The target is a bacterial UDP-glucose/GDP-mannose dehydrogenase N-terminal domain-containing protein.

Target sequence: MRKISVIGTGYVGLSTGVCLSDMGNTVVCVDKDKDKIDKLKNGQVPIYEPGMDKLLERNCVAGKLAFTTDLEKTVKHTDIIFLAVGTPSNEDGSADLTQVRTAIKNIAKQ

Starting nanobody, numbered sequentially along the chain: EVQLVESGGGVVQPGGSLRLSCAASGFTFSVYIMYWYRQAAGIERELIASIKNERIKYYVDSVKGRFTISRDNSENTMYLQMNSLRAEDTGLYYCAAPKDGLFPDPNDDDYGYWGQGTLVTVSS

Co-folded model of the target and the binder:
């Protein structure tokens, strides 16, 4: 069992975090968007995915999944970091890597 | 200031029952997942049960079917009803709450709010 941080709570970040926690890892999902984190803490999943809300809440009560805005505390107690920050797709399929690079710089400061 | 105060521990025979209480103050109790941990001698604290509300609860396999977690948000109190107690249930029982959106970490008391613990002894 590992302590895992998932940076970003978009569809990829939530799916990854929920799945990893359901596998028995301890997962903390981090996002700077406080409103999104508050909704997730209340079991409100901002994306449509049947069954994800149930899996999210089940793993939260099992002490395996948590949500926070505090990157520094999370990174200091993490074995593995997953970057799932927004990589919006353009129409050509390319990824905008600005958020990924910013996340790496913030983690490196830690 | 957050305070968690456990009570209800004691000495019981195998097969007996106890009800633990955790009185909470200093935060909005009703919106938080609350946790019970247990620490046997020489072992790390382990999560044994948690509750978001009466529909969403968690139990480890070793206590499932024997222990029931509940909460009364009007009294800011969480409970653990322990039935069919066994010798291996002996230990110090802690209630805990999340701190800064992070669930309690049994290996680091700085992560989470913790009570002082209440002792449960199951002995012939």

Every structure and outcome here is a computer prediction, and none comes from an assay.

## Mutant 1: K52R+D108N

After K52R+D108N, the predicted affinity for the target is higher. In the binder's CDR2, R52 keeps the lysine's salt bridge to target E57, while its hydrogen bond moves from the backbone of target N42 to that of K41. In CDR3, N108 still lies against target H77 and adds a hydrogen bond to it. Either edit could be responsible, and both enter the working design.

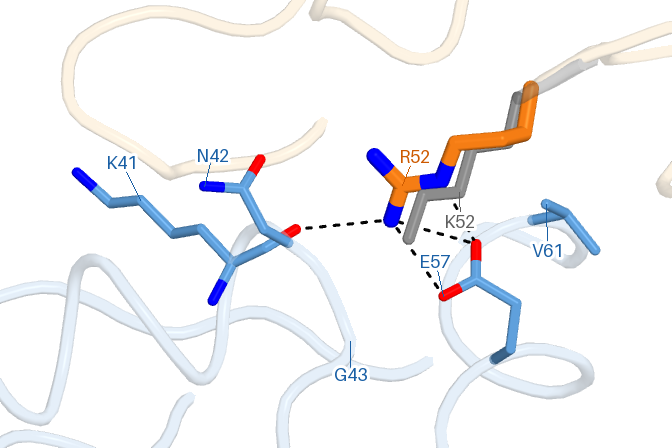
K52R, with the old side chain in gray, the new one in orange, and target residues including K41, N42 and E57 in blue. These views use one predicted model apiece and draw its polar contacts as dashes; the text counts only contacts that most of the models share.

## Mutant 2: V31S+Y35F

Per the model, V31S+Y35F probably boosts affinity. Both edits sit in CDR1. Position 31 only grazes target N42 before and after. F35 lacks the hydroxyl of tyrosine and loses the hydrogen bond to the backbone of target C60. Binder F103 trades target T26 for C60, and binder Y111 comes off target K73. These contacts do not clearly explain the gain. Both edits are kept.

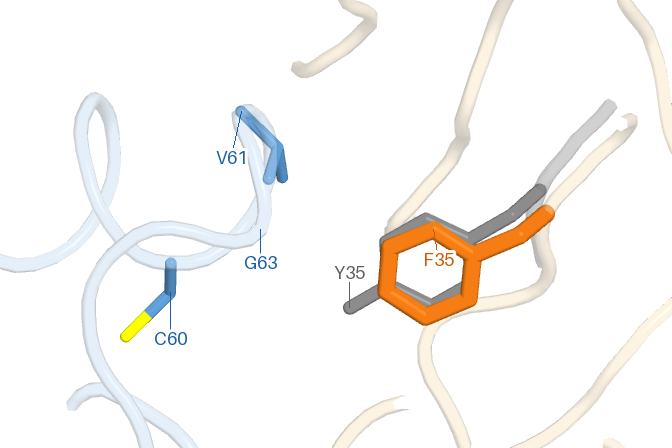
Y35F beside target C60, V61 and G63.

## Mutant 3: L102K

According to the prediction, L102K makes the binder much worse at holding the target. L102, in CDR3, nestles against target V28, T68 and K73, whereas the mutant cannot be placed reliably on the target. A positive charge probably suits this partly nonpolar patch poorly, especially beside a target lysine. The edit is dropped.

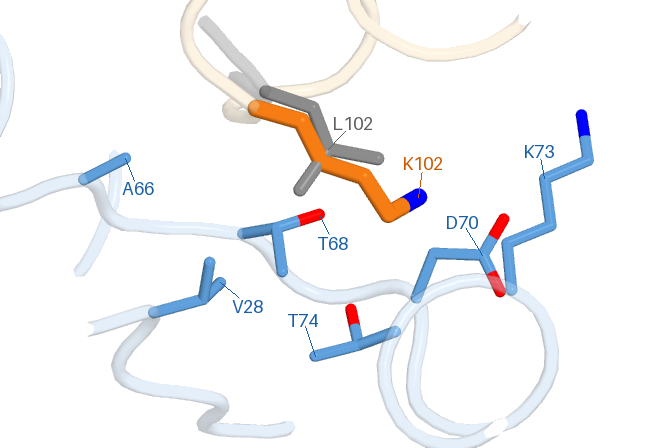
L102K with target V28, T68 and K73.

## Mutant 4: L102K+F103P

After L102K+F103P, the computed affinity is lower. Of the leucine's three target partners, K102 retains only V28. Next door in CDR3, P103 keeps target G63 and A66 but gives up C60 and L65. The thinner packing may explain the decline, though not why it is milder than with L102K alone. The working design is unchanged.

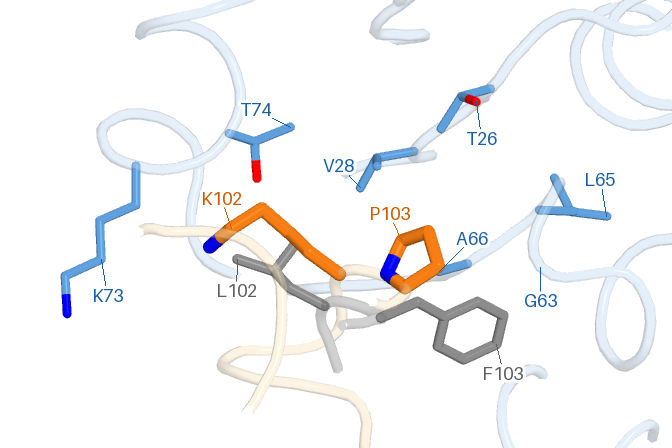
L102K+F103P with target V28, G63, A66 and K73.

## Mutant 5: F103V

Per the model, F103V probably raises affinity. The smaller CDR3 side chain stays against target G63 and A66 and no longer reaches C60 or L65. Lost contacts do not account for a gain, but a compact nonpolar residue may fit this surface more easily than a ring. V103 joins the working design.

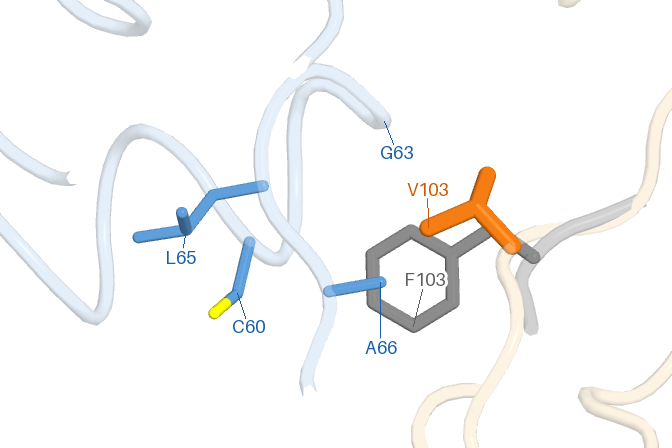
F103V with target C60, G63, L65 and A66.

## Mutant 6: F35Y+R52L+V103Y

The prediction has F35Y+R52L+V103Y making the binder far worse at holding the target. Y35 only brushes the target, without its earlier hydrogen bond, and Y103 regains target L65. L52 forfeits the salt bridge to target E57, the hydrogen bond to K41 and the packing against N42. Losing these CDR2 interactions is a plausible cause, although the three effects cannot be separated. None of the edits is kept.

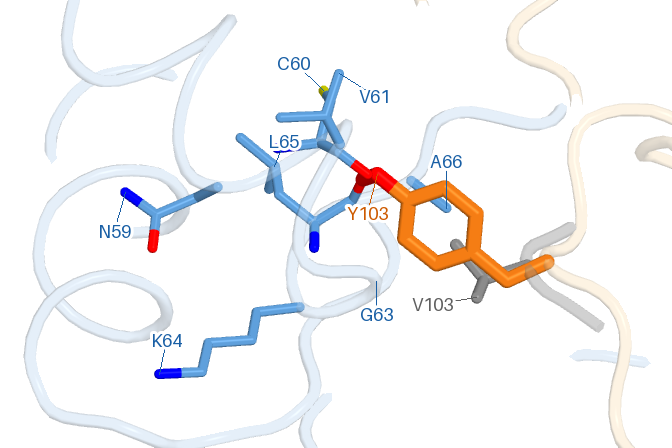
V103Y with target G63, L65 and A66.

## Mutant 7: L102K

After L102K, now alongside binder V103, the predicted affinity is far lower. K102 leaves target V28, T68 and K73 and rests against T74, while binder D110 loses its salt bridge to target K76. This supports the inference that the patch prefers a nonpolar side chain. L102 stays.

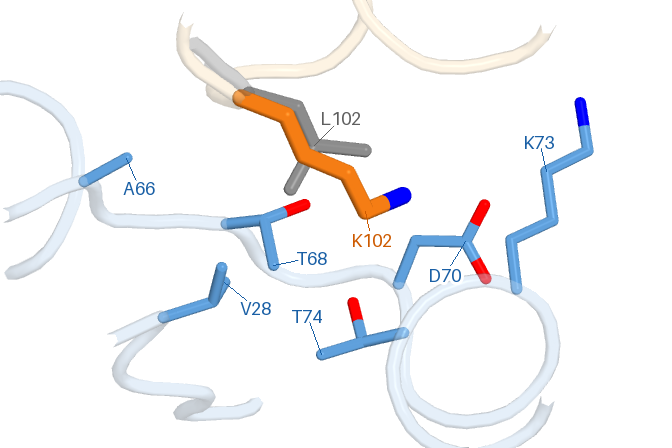
L102K with target V28, T68, K73 and T74.

## Mutant 8: N108T

Per the model, N108T probably leaves affinity about the same. Threonine keeps this CDR3 position against target H77 but loses the hydrogen bond, and binder framework residue L47 picks up target A62. That hydrogen bond appears dispensable. The working design retains N108.

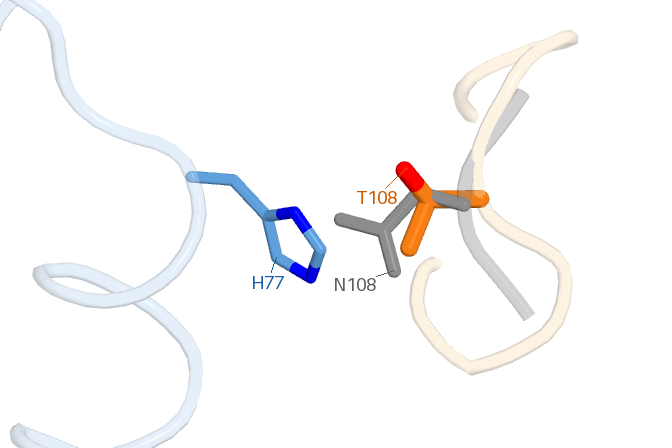
N108T beside target H77.

## Mutant 9: G101A+N108M

According to the prediction, G101A+N108M greatly weakens the binder's hold. Where G101 in CDR3 only skims the surface, A101 presses against target K41 and F67 and forms a backbone-to-backbone hydrogen bond with F67. However, M108 lets go of target H77, and binder R52, D105 and D110 lose contacts with target N42, K3 and K73, respectively. One local gain seems to be outweighed by losses across the interface. Both edits are dropped.

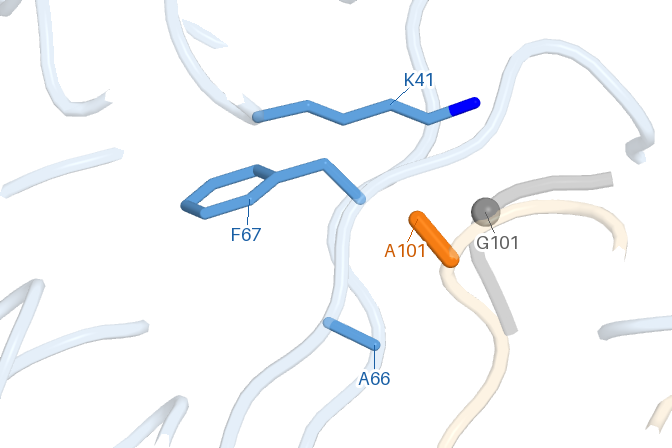
G101A with target K41, A66 and F67.

## Mutant 10: R52F

After R52F, the modelled affinity is lower. The CDR2 arginine engages target K41, N42 and E57, while the ring merely grazes V61. The salt bridge from binder D105 to target K3 also disappears. Phenylalanine offers neither charge nor a side-chain hydrogen-bond donor, and this single edit suggests that bulk cannot replace them. R52 stays.

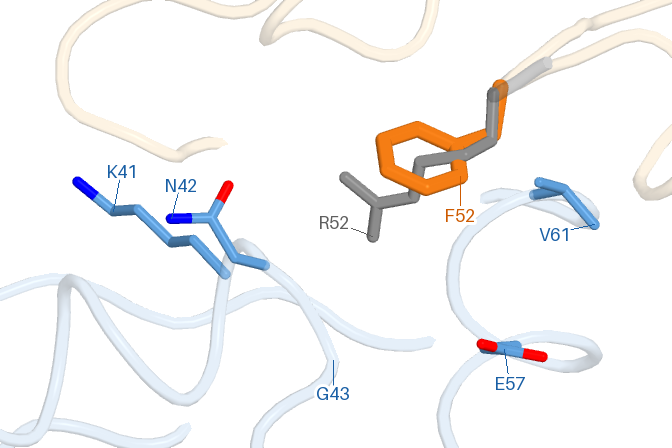
R52F with target K41, N42, E57 and V61.

## Mutant 11: I56T

Per the model, I56T probably makes little difference to affinity. In CDR2, T56 keeps contact with target V61 but not E57, and binder R52 also loses its packing against E57. A large nonpolar side chain seems unnecessary at position 56. The edit is not carried forward.

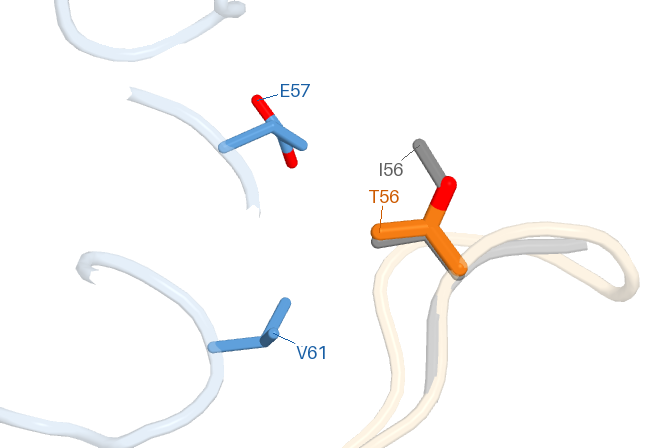
I56T with target E57 and V61.

## Mutant 12: F35I+D110E+Y111F

According to the prediction, F35I+D110E+Y111F makes the binder worse at holding the target. I35 loses the faint contacts of F35. In CDR3, the longer E110 still lies against target K73 but misses the salt bridge to K76. F111 touches target K73 and H77 but has no hydroxyl to bond with the K73 backbone. Binder D105 also parts from target K3. The lost polar links may explain the result, and all three edits are discarded.

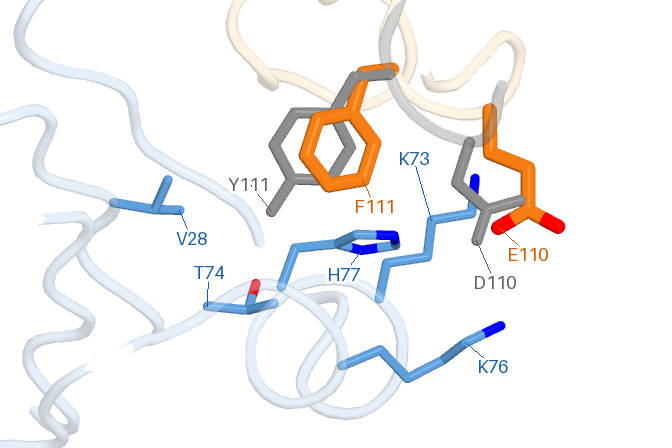
D110E+Y111F with target K73, K76 and H77.

## Mutant 13: I56A+D105N+N108T

After I56A+D105N+N108T, the predicted affinity is higher. A56 keeps target E57 but not V61, neutral N105 in CDR3 gives up the salt bridge to target K3, and T108 rests against target H77 without a hydrogen bond. Binder D110 gains a backbone hydrogen bond to target K73, so CDR3 may settle more favorably. No single edit can be credited, and all three enter the working design.

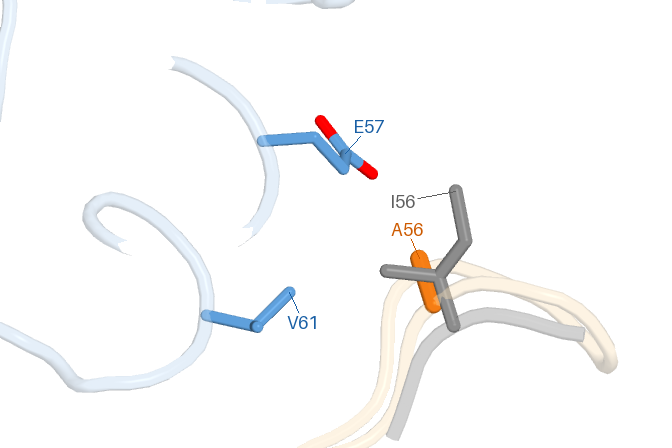
I56A with target E57 and V61.

## Mutant 14: A56P

Per the model, A56P probably lowers affinity. Alanine touches target E57, whereas proline makes no lasting target contact. Proline restricts the backbone and removes its amide hydrogen, which may distort CDR2. A56 stays.

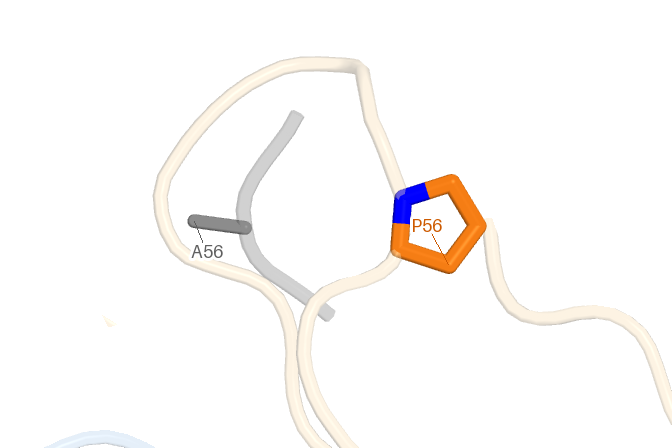
A56P, with the old binder laid onto the new pose and no target residue close enough to draw.

## Mutant 15: S50V+Y58I+T108W

The prediction is that S50V+Y58I+T108W leaves the binder far less able to hold the target. In the working design's CDR2, S50 hydrogen-bonds to the backbone of target V61 and Y58 covers target V61 and A62. In CDR3, T108 meets target H77. The mutant has no dependable bound structure, so the missing hydroxyl at 50, the missing ring at 58 and the added bulk at 108 all remain possible causes. None of the edits is kept.

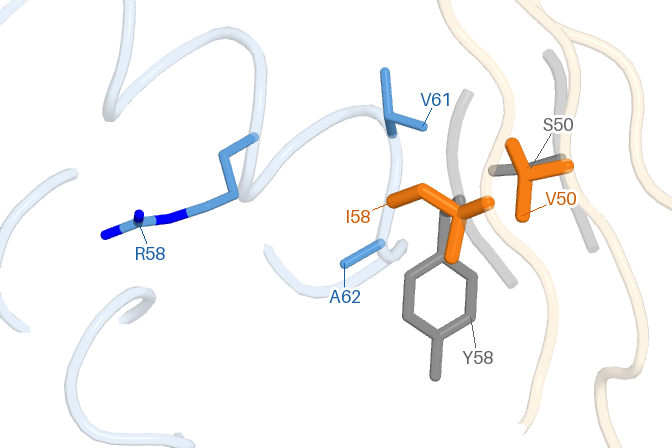
S50V+Y58I with target R58, V61 and A62.

## Mutant 16: R52N+G101R+Y111F

After R52N+G101R+Y111F, the computed affinity is far lower. The binder's placement is too uncertain to read new contacts. Short, neutral N52 cannot form the salt bridge to target E57, and R101 would put a bulky positive group where glycine skims target K41, A66 and F67. F111 removes a hydroxyl beside target K73 and H77. Any of these may contribute, and the edits are dropped.

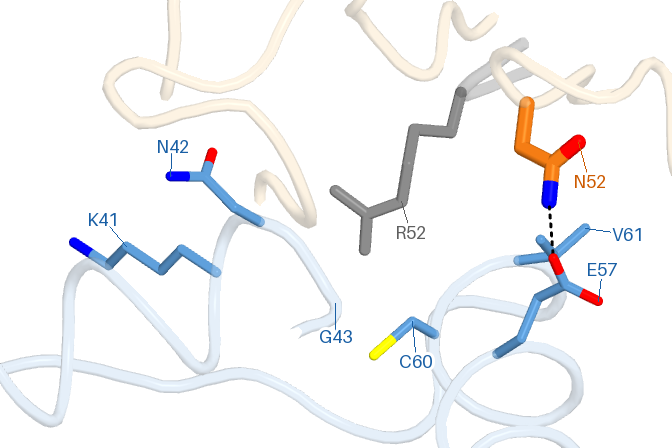
R52N with target K41, N42 and E57.

## Final design

The best design is mutant 13, which carries V31S+Y35F+K52R+I56A+F103V+D105N+D108T relative to the start. Its predicted affinity is far higher than the starting nanobody's, and its interface is modelled with confidence.

Final sequence: EVQLVESGGGVVQPGGSLRLSCAASGFTFSSYIMFWYRQAAGIERELIASIRNERAKYYVDSVKGRFTISRDNSENTMYLQMNSLRAEDTGLYYCAAPKDGLVPNPNTDDYGYWGQGTLVTVSS

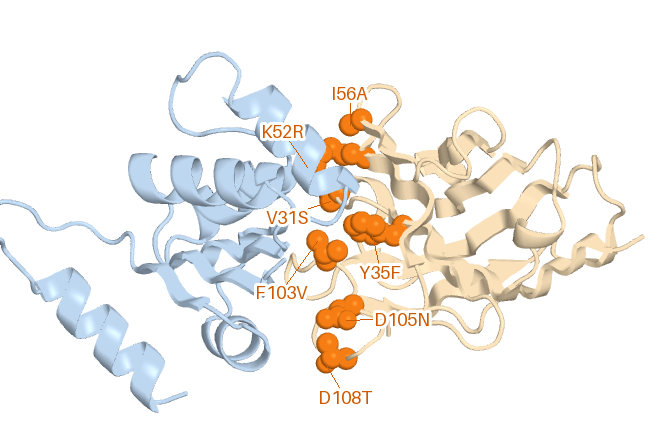
The final complex, with the target in pale blue, the binder in pale orange and side chains that differ from the start as orange spheres.

## What this target wants

In the binder's CDR2, the predictions favor arginine at 52, pairing with target E57 and bonding to the K41 backbone. Nearby, binder I33, S50 and Y58 meet the target helix at C60, V61 and A62 with an aliphatic chain, a small hydroxyl side chain and an aromatic ring, though none is tested alone.

In CDR3, they favor nonpolar leucine at 102 against target V28, T68 and K73, and compact valine over phenylalanine at 103. Binder D100 and D110 supply negative charges for target K73 and K76, while binder Y111 lies against K73 and H77. Binder position 108 accepts asparagine or threonine, 56 tolerates smaller residues, and the salt bridge from 105 appears optional.

The predictions most directly disfavor lysine at binder position 102, phenylalanine at 52 and proline at 56. Other uncharged residues at 52, replacements for G101 and large side chains at 108 also fare badly, but are seen only in combination with other edits.